Side-chain substitutions in a minibinder against a bacterial nucleotidyl transferase

The target is a bacterial nucleotidyl transferase of the AbiEii/AbiGii toxin family.

Target sequence: MNGKPTIEELLEVQYFKLPGPALFEKDWYVVRALAAIAAVDPGDFRLVFGGGTALSRAYKLTKRMSEDVDLKIVCKTNPSRGALRKFRTDITDALLAAGFEFDPENEKHRVSMCKGHYTKYQLPYKALAQGNGLRPDVQIETSVWPLRRDAVEKPVISFVAEAYGRAAELPKIACSSVLETAAEKLVALTWRAGSELAGLREERDPTLVRHIYDLHMTRDAYDIGQTAALALEAMKADAETRGDRFPAWKKDPLGETLRAIKGIPNDPVFVEG

Starting minibinder: MSIKEVYKEMAEISEDFEEKLIKKIREKKKKAKTKEEIEKLVEEIKKYKEKYEAIEYLLDLILELAKIEDK

Predicted structure:
């Protein structure tokens, strides 16, 4: 594992016309956290790196920095609470051993929900680089979640390590396929549009713009028809668990989605984002 | 919703978005007077064009969903 970059190294990478040094520093901590978690013995579980951060940092298909690291905990059957608790404890211990200074008992740093099926970490770090509105923390979400298509093995290398020609800090991690990631983002767009129309959300989710751009920026890496089919598969599974909360969406999901899209060009979040 | 209705709705959304995009660019073009303001406008136009293209692609994805539902 590469040592923590100096402020001088962070400033030097800036000359490669990349985002500023605060982003490079956050990226280094993201990769360090991923490497620590990936080294944990998963037992009967499988850890799969996904979401927008995997698209940018593993697949290198997007250039924007995602602030959230999404990890799937995949298992063949419902896990025992004891096995899941052990795995979650081992992840927490690995993050502490990697040098992240946080209090696992403080809900601002670590909170688990859904009987441990969802855990969020917010890991502060002492920033050397200031500015650009970035919080000096790493956000990691782990979720017990299905994997519907084969994972893809990818290396992950920090911007700093790449700029200096250093070895990848994480030579190999299982990632959600681009196809499945795209399908999940399409589901998220349709789901959020539906929940806004049903009155379950008072405000627009600012991440909708990110999903729209991610789908477009990665379009050459997935088949549009297969992605639509997989998204529909996921929507049907979601409807089985949540369908009664969105009766209009359940009746005409495409119509509700199109009506929501008509509003996007006038949305202040979309226009200014 | 029938696939024909989906095509009609998509065309209306695309035309409306394109019209609003062009109008926004014209408004900002009128305000840019210094070299720095013009350079900023060029970058803003690029961003607006990317947003339009992203919306067009999202509509293509919705169309693919509609094709599956219509069979």
């Amino acid at each position: 594992m590469n040592g923590k970059p100096t402020i001088e190294e962070l400033l030097e990478v800036q000359y490669f016309k990349l985002p500023g040094p605060a982003l490079f520093e956050k990226d280094w901590y993201v990769v360090r956290a991923l490497a620590a978690i990936a080294a944990v013995d998963p037992g009967d579980f499988r850890l799969v790196f996904g979401g927008g951060t995997a698209l940018s940092r593993a697949y290198k298909l997007t250039k924007r920095m995602s602030e959230d690291v999404d990890l799937k905990i995949v298992c063949k059957t419902n896990p025992s609470r004891g096995a899941l608790r052990k795995f979650r404890t081992d992840i927490t211990d690995a993050l502490l051993a990697a040098g992240f200074e946080f209090d696992p008992e403080n809900e601002k740093h670590r909170v688990s929900m859904c009987k441990g099926h969802y855990t969020k970490y917010q890991l502060p770090y002492k920033a050397l680089a200031q500015g650009n509105g970035l919080r000096p923390d790493v956000q990691i979400e782990t979720s017990v979640w299905p994997l519907r298509r084969d994972a893809v093995e990818k290396p992950v290398i920090s911007f700093v390590a790449e700029a200096y020609g250093r070895a990848a800090e994480l030579p190999k991690i299982a990632c959600s396929s681009v196809l499945e990631t795209a399908a999940e983002k399409l589901v998220a767009l349709t789901w959020r549009a539906g929940s806004e129309l049903a009155g379950l959300r008072e405000e627009r989710d600012p991440t909708l713009v990110r999903h729209i751009y991610d789908l477009h920026m990665t379009r050459d890496a997935y088949d549009i028809g297969q992605t639509a089919a997989l998204a529909l598969e996921a929507m049907k599974a979601d409807a089985e668990t949540r369908g009664d909360r969105f009766p209009a969406w359940k009746k005409d999901p495409l119509g509700e989605t199109l009506r929501a899209i008509k509003g996007i060009p006038n949305d202040p979040v979309f226009v200014e984002g | 919703m029938s696939i024909k209705e989906v095509y009609k709705e998509m065309a209306e959304i695309s035309e409306d978005f394109e019209e609003k995009l062009i109008k926004k660019i014209r408004e900002k073009k009128k305000k840019a007077k210094t070299k720095e303001e013009i350079e900023k406008l060029v970058e803003e136009i690029k961003k607006y064009k990317e947003k339009y293209e992203a919306i067009e692609y999202l509509l293509d994805l919705i169309l693919e969903l509609a094709k599956i539902e219509d069979k």

All structures and changes in binding described here come from computation, not experiment.

The first design, E9D+K47M+I55D, ranks far worse than the start. No reliable complex emerges, so any explanation rests on the old contacts. Binder Glu9 forms a salt bridge with target Lys262, Lys47 has no steady partner, and Ile55 lies against target Ile212, Ile264 and Phe270. Burying a charged aspartate among these nonpolar groups is probably costly, though the three substitutions are not separated. The start remains the incumbent, the best design so far.

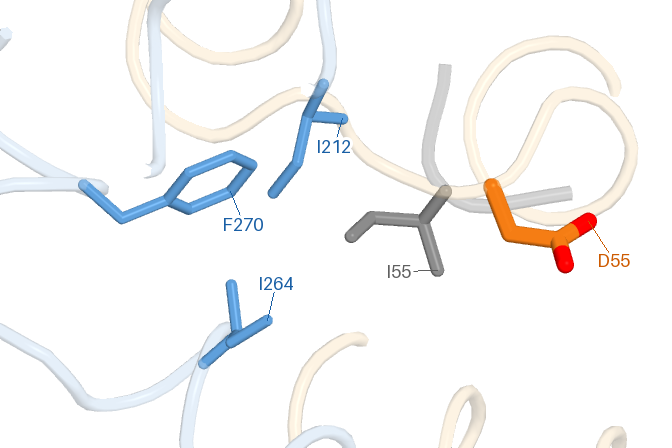
I55D is laid onto the earlier pose near target Ile212, Ile264 and Phe270, with the old side chain gray, the new one orange and target residues blue. Throughout, dashed lines are the polar contacts of just the one model drawn; some don't hold up in repeat predictions, and the text doesn't count them.

With K28R, predicted binding is unchanged. Neither side chain at this first-helix position makes lasting contact with the target.

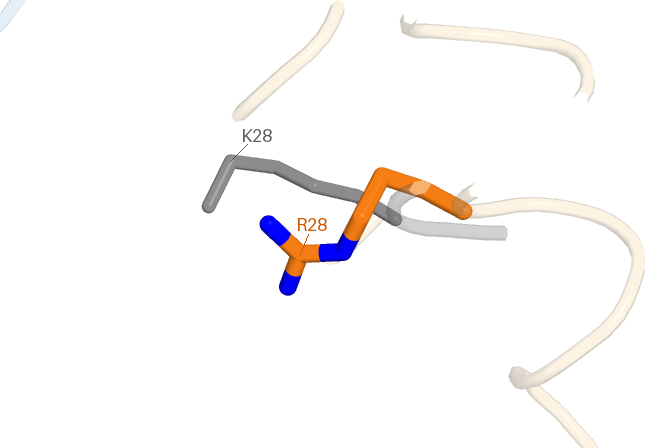
K28R is shown with no target residue close enough to draw.

A54R ranks about level with the incumbent. Binder Ala54 touches target His216, and the longer arginine also reaches Tyr213. The added contact brings no evident advantage, and alanine stays.

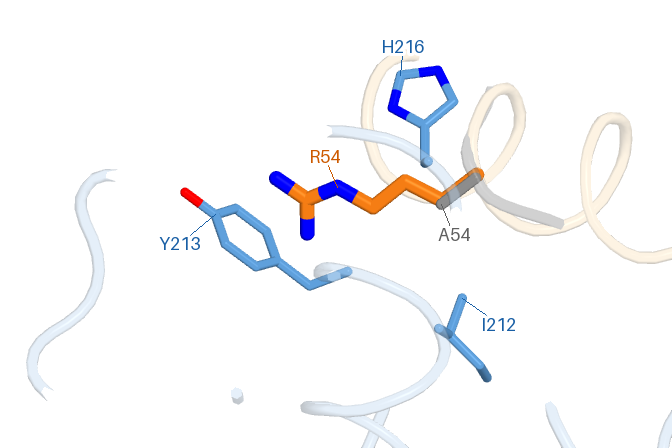
A54R is shown with target Ile212, Tyr213 and His216.

S14M leaves computed binding much as it was. Like the serine it replaces, methionine finds no steady partner on the target.

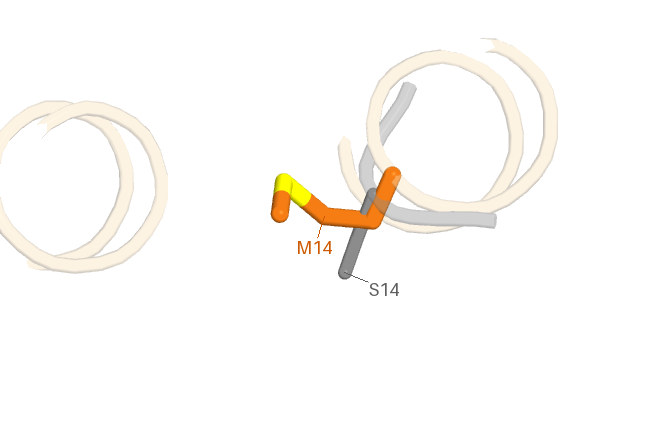
S14M appears without target residues, none being nearby.

E36K performs on a par with the incumbent in silico. The charge reversal falls on the binder's second helix, outside the interface, and is not retained.

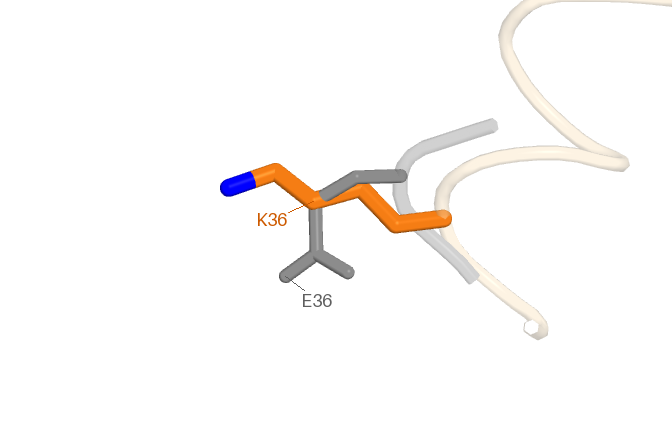
E36K is drawn with no target residue in range.

Y57L+A66L+E69K is predicted to impair binding. Binder Tyr57 lies among target Leu215, His216, Arg219, Tyr222 and Ile224, and hydrogen-bonds to Tyr222. The smaller leucine loses that bond and its contacts with Leu215 and Tyr222. Binder Leu66 settles against target Leu254, while Lys69 gives up target Leu232 and forms a salt bridge with Asp252. The loss of the aromatic ring may outweigh these gains, but it is not tested alone.

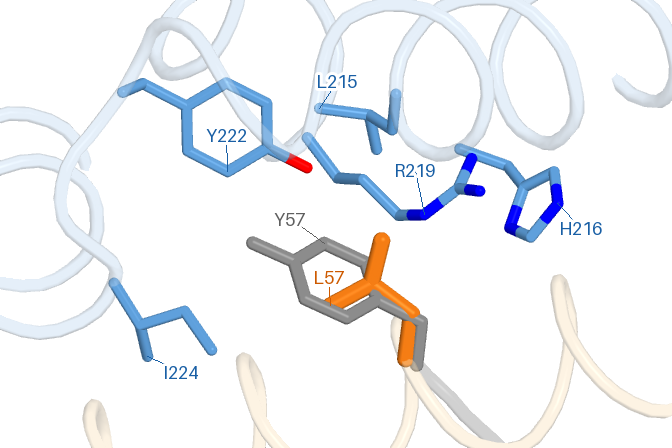
Y57L is shown with target Leu215, His216, Arg219, Tyr222 and Ile224.

K20H makes no appreciable difference to predicted binding. Binder Lys20 only grazes target Asn266, whereas histidine rests on Pro265 and hydrogen-bonds to its backbone. A bond at the rim may gain little over those both groups could make with water. Lysine stays.

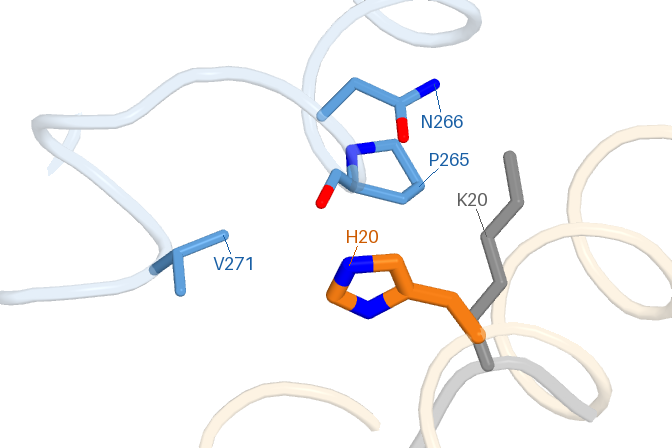
K20H is shown beside target Pro265, Asn266 and Val271.

For Y57F+L65F, computed binding goes down. Binder Phe57 keeps the tyrosine's neighbors but, lacking a hydroxyl, loses the hydrogen bond to target Tyr222. Binder Phe65 keeps target Leu232 and Leu254 and gains Met235, but loses Leu186 and Ala228. Either substitution could contribute.

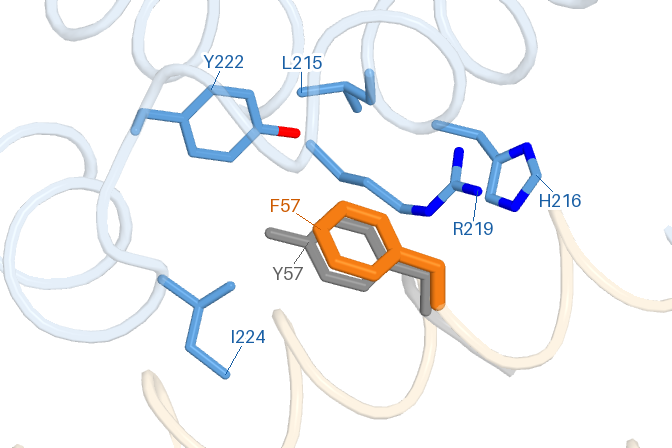
Y57F is shown among target Leu215, His216, Arg219, Tyr222 and Ile224.

L65F alone underperforms the incumbent in silico. Binder Leu65 sits among target Leu186, Ala228, Leu232 and Leu254, and here the ring trades Leu232 for Met235. A flat, bulky ring apparently fits this hollow less well than a branched aliphatic chain. This could account for the preceding result, leaving the value of the binder's Tyr57 hydroxyl unsettled.

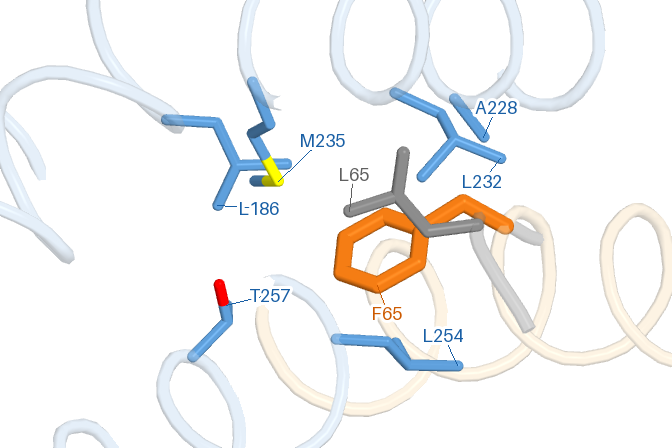
L65F is shown with target Leu186, Ala228, Leu232, Met235 and Leu254.

I55E+L58K+I68M is predicted to impair binding severely, and the model cannot place the binder with confidence. In the incumbent, Leu58 contacts target Leu189, Ile212 and Ile261, next to the nonpolar site of binder Ile55, while Ile68 meets target Ala228, Ala229 and Leu232. Two charges in the hydrophobic center are the likeliest cause, although the methionine's share is unknown.

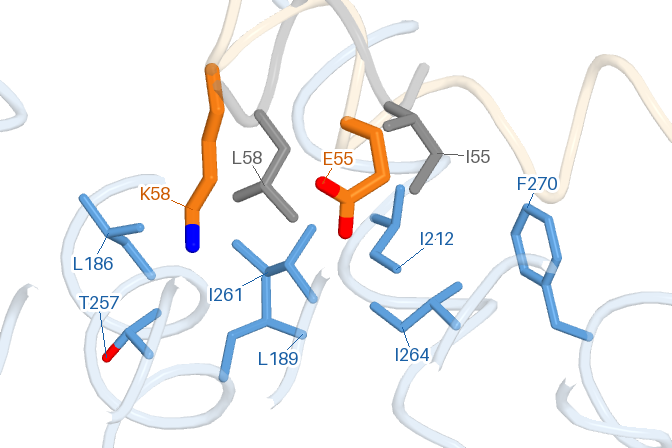
L58K and I55E are laid onto the earlier pose near target Leu189, Ile212, Ile261, Ile264 and Phe270.

Under E53A+I55V+E64A, predicted binding holds steady. Binder Val55 keeps only target Phe270 of the isoleucine's three partners. Binder position 53 skims target His216 before and after, and Ala64 retains just a trace of the glutamate's contact with target Ile224. Position 55 seems to tolerate a smaller side chain that stays nonpolar. The incumbent stands.

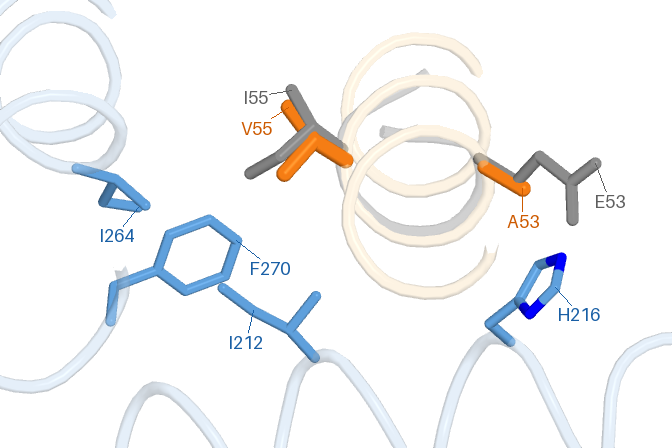
I55V and E53A are shown with target Ile212, His216, Ile264 and Phe270.

D16L+A54R+Y57W ranks better and becomes the incumbent. Binder Trp57 preserves the tyrosine's contacts, including a hydrogen bond to target Tyr222, and adds one to the backbone of Leu215. Its broad ring and NH donor plausibly suit this partly polar site. Binder Leu16 leans on target Lys262, where aspartate had no steady contact, and Arg54 again reaches target Tyr213. Since A54R alone was neutral, the other two are likelier contributors, but neither is isolated.

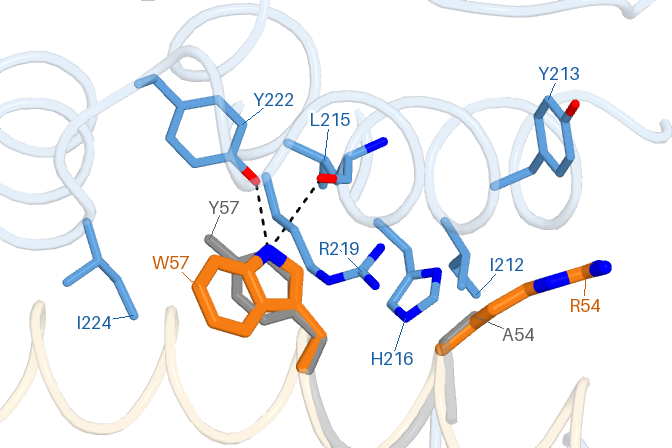
Y57W and A54R are shown with target Tyr213, Leu215, His216, Arg219, Tyr222 and Ile224.

With E56K+I68E added, computed binding goes up, and both are carried forward. Binder position 56 has no steady target contact in either form. Binder Glu68 still meets target Ala228 and Ala229 but loses Leu232, while nearby binder Leu65 gains target Ala231 and Met235. The helix end may seat better, though the contacts do not clearly explain the gain or assign it to one substitution.

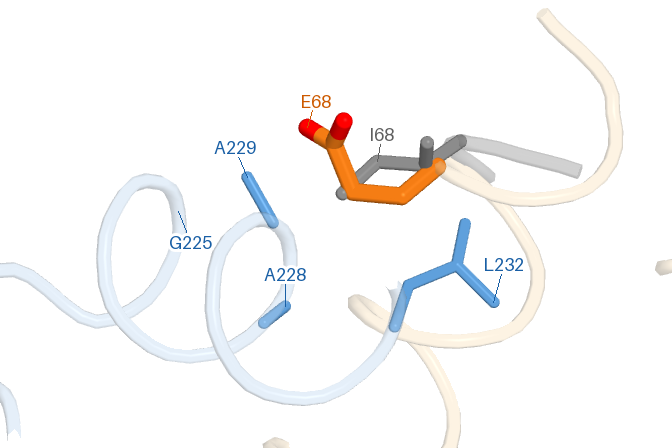
I68E is shown with target Gly225, Ala228, Ala229 and Leu232.

E44F is predicted to improve binding and joins the incumbent. Binder Glu44 has no stable partner, but phenylalanine reaches target Val271. Binder Lys24 now touches Val271 too, and both Lys24 and Lys28 form salt bridges with target Glu272. Replacing an acid with a nonpolar ring probably helps this end of the target settle against the binder.

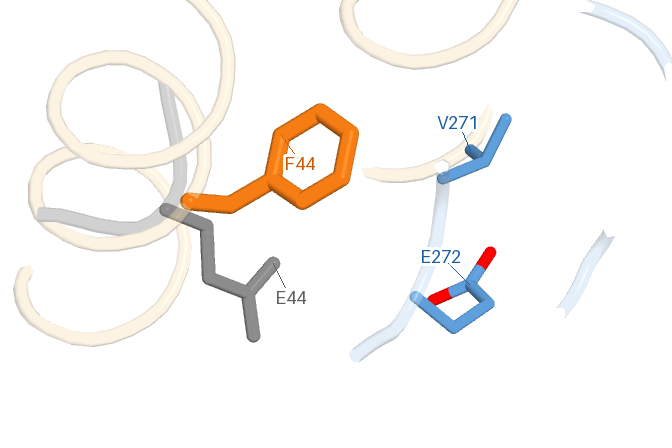
E44F is shown beside target Val271 and Glu272.

K28R, tried on this new background, leaves predicted binding essentially unchanged. Arginine keeps the salt bridge to target Glu272, suggesting that either positive side chain serves, although binder Lys51 loses a hydrogen bond to the backbone of target Gly273. Lys28 is retained.

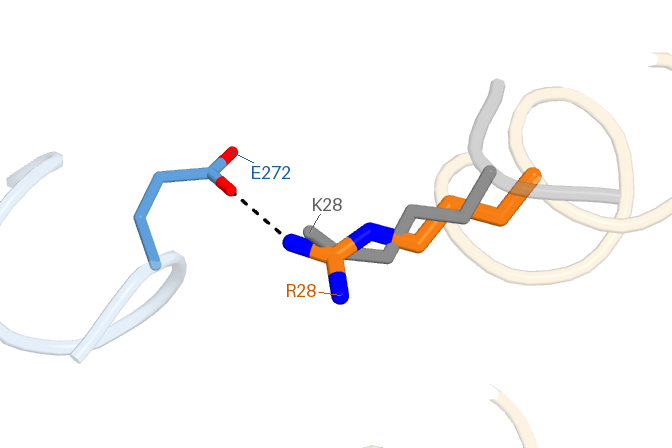
K28R is shown with target Glu272.

L58V+D70E ranks alongside the incumbent and is not adopted. Binder Val58 keeps target Leu189 and Ile212 and exchanges Ile261 for Leu215, which binder Trp57 no longer lies against. Binder position 70 stays off the interface. As at position 55, a smaller hydrophobic residue appears acceptable.

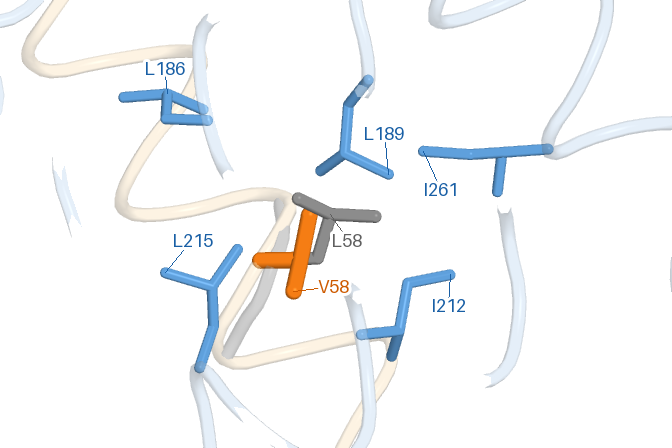
L58V is shown among target Leu186, Leu189, Ile212, Leu215 and Ile261.

After F17L+K51P+I55T, computed binding goes down sharply. Binder Leu17 keeps target Pro265 but loses the ring's contacts with Ile264 and Phe270. Pro51 cannot make the lysine's hydrogen bonds to the target backbone at Phe270 and Gly273, and may distort the binder's helix. The polar Thr55 only brushes its hydrophobic site, and the salt bridges to target Glu272 disappear. All three substitutions disturb the region around target Phe270, so none can be singled out.

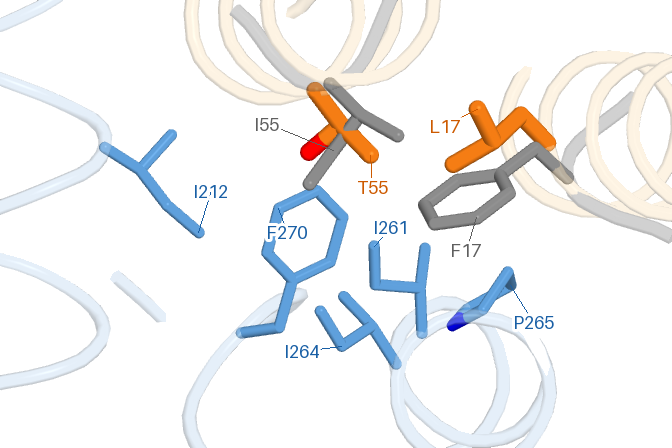
F17L and I55T are shown with target Ile212, Ile261, Ile264, Pro265 and Phe270.

The best design overall is therefore the incumbent carrying D16L+E44F+A54R+E56K+Y57W+I68E. It ranks far better than the start, and its interface is modelled with confidence.

Final sequence: MSIKEVYKEMAEISELFEEKLIKKIREKKKKAKTKEEIEKLVEFIKKYKEKYERIKWLLDLILELAKEEDK

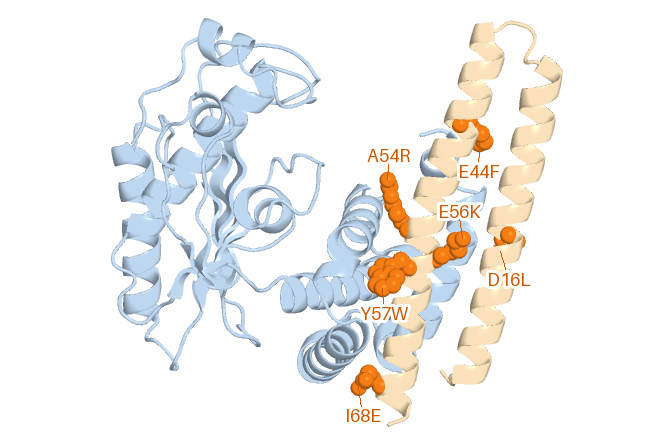
The final complex shows the target in pale blue, the binder in pale orange and the substituted side chains as orange spheres.

Against this target, the predictions favor a nonpolar stripe along the binder's second helix. Positions 55 and 58 suit aliphatic side chains facing target Ile212 and its neighbors, with valine tolerated at either. Leu61 and Leu65 continue the stripe past target Leu186, and position 65 prefers leucine to phenylalanine. Position 57 appears best served by a large aromatic residue able to hydrogen-bond near target Leu215 and Tyr222. On the first helix, binder Ile13 and Phe17 cover the target stretch from Leu258 to Phe270, while Glu9 and Glu12 pair with target Lys262.

At the edge, the predictions favor phenylalanine at binder position 44 against target Val271, with positive residues at 24 and 28 near Glu272. The best design also keeps Lys51 bonded to the target backbone and accommodates glutamate at 68. The combinations to avoid, judging by the largest predicted losses, put charged or polar groups at 55 or 58, or pair a proline at 51 with loss of the ring at 17.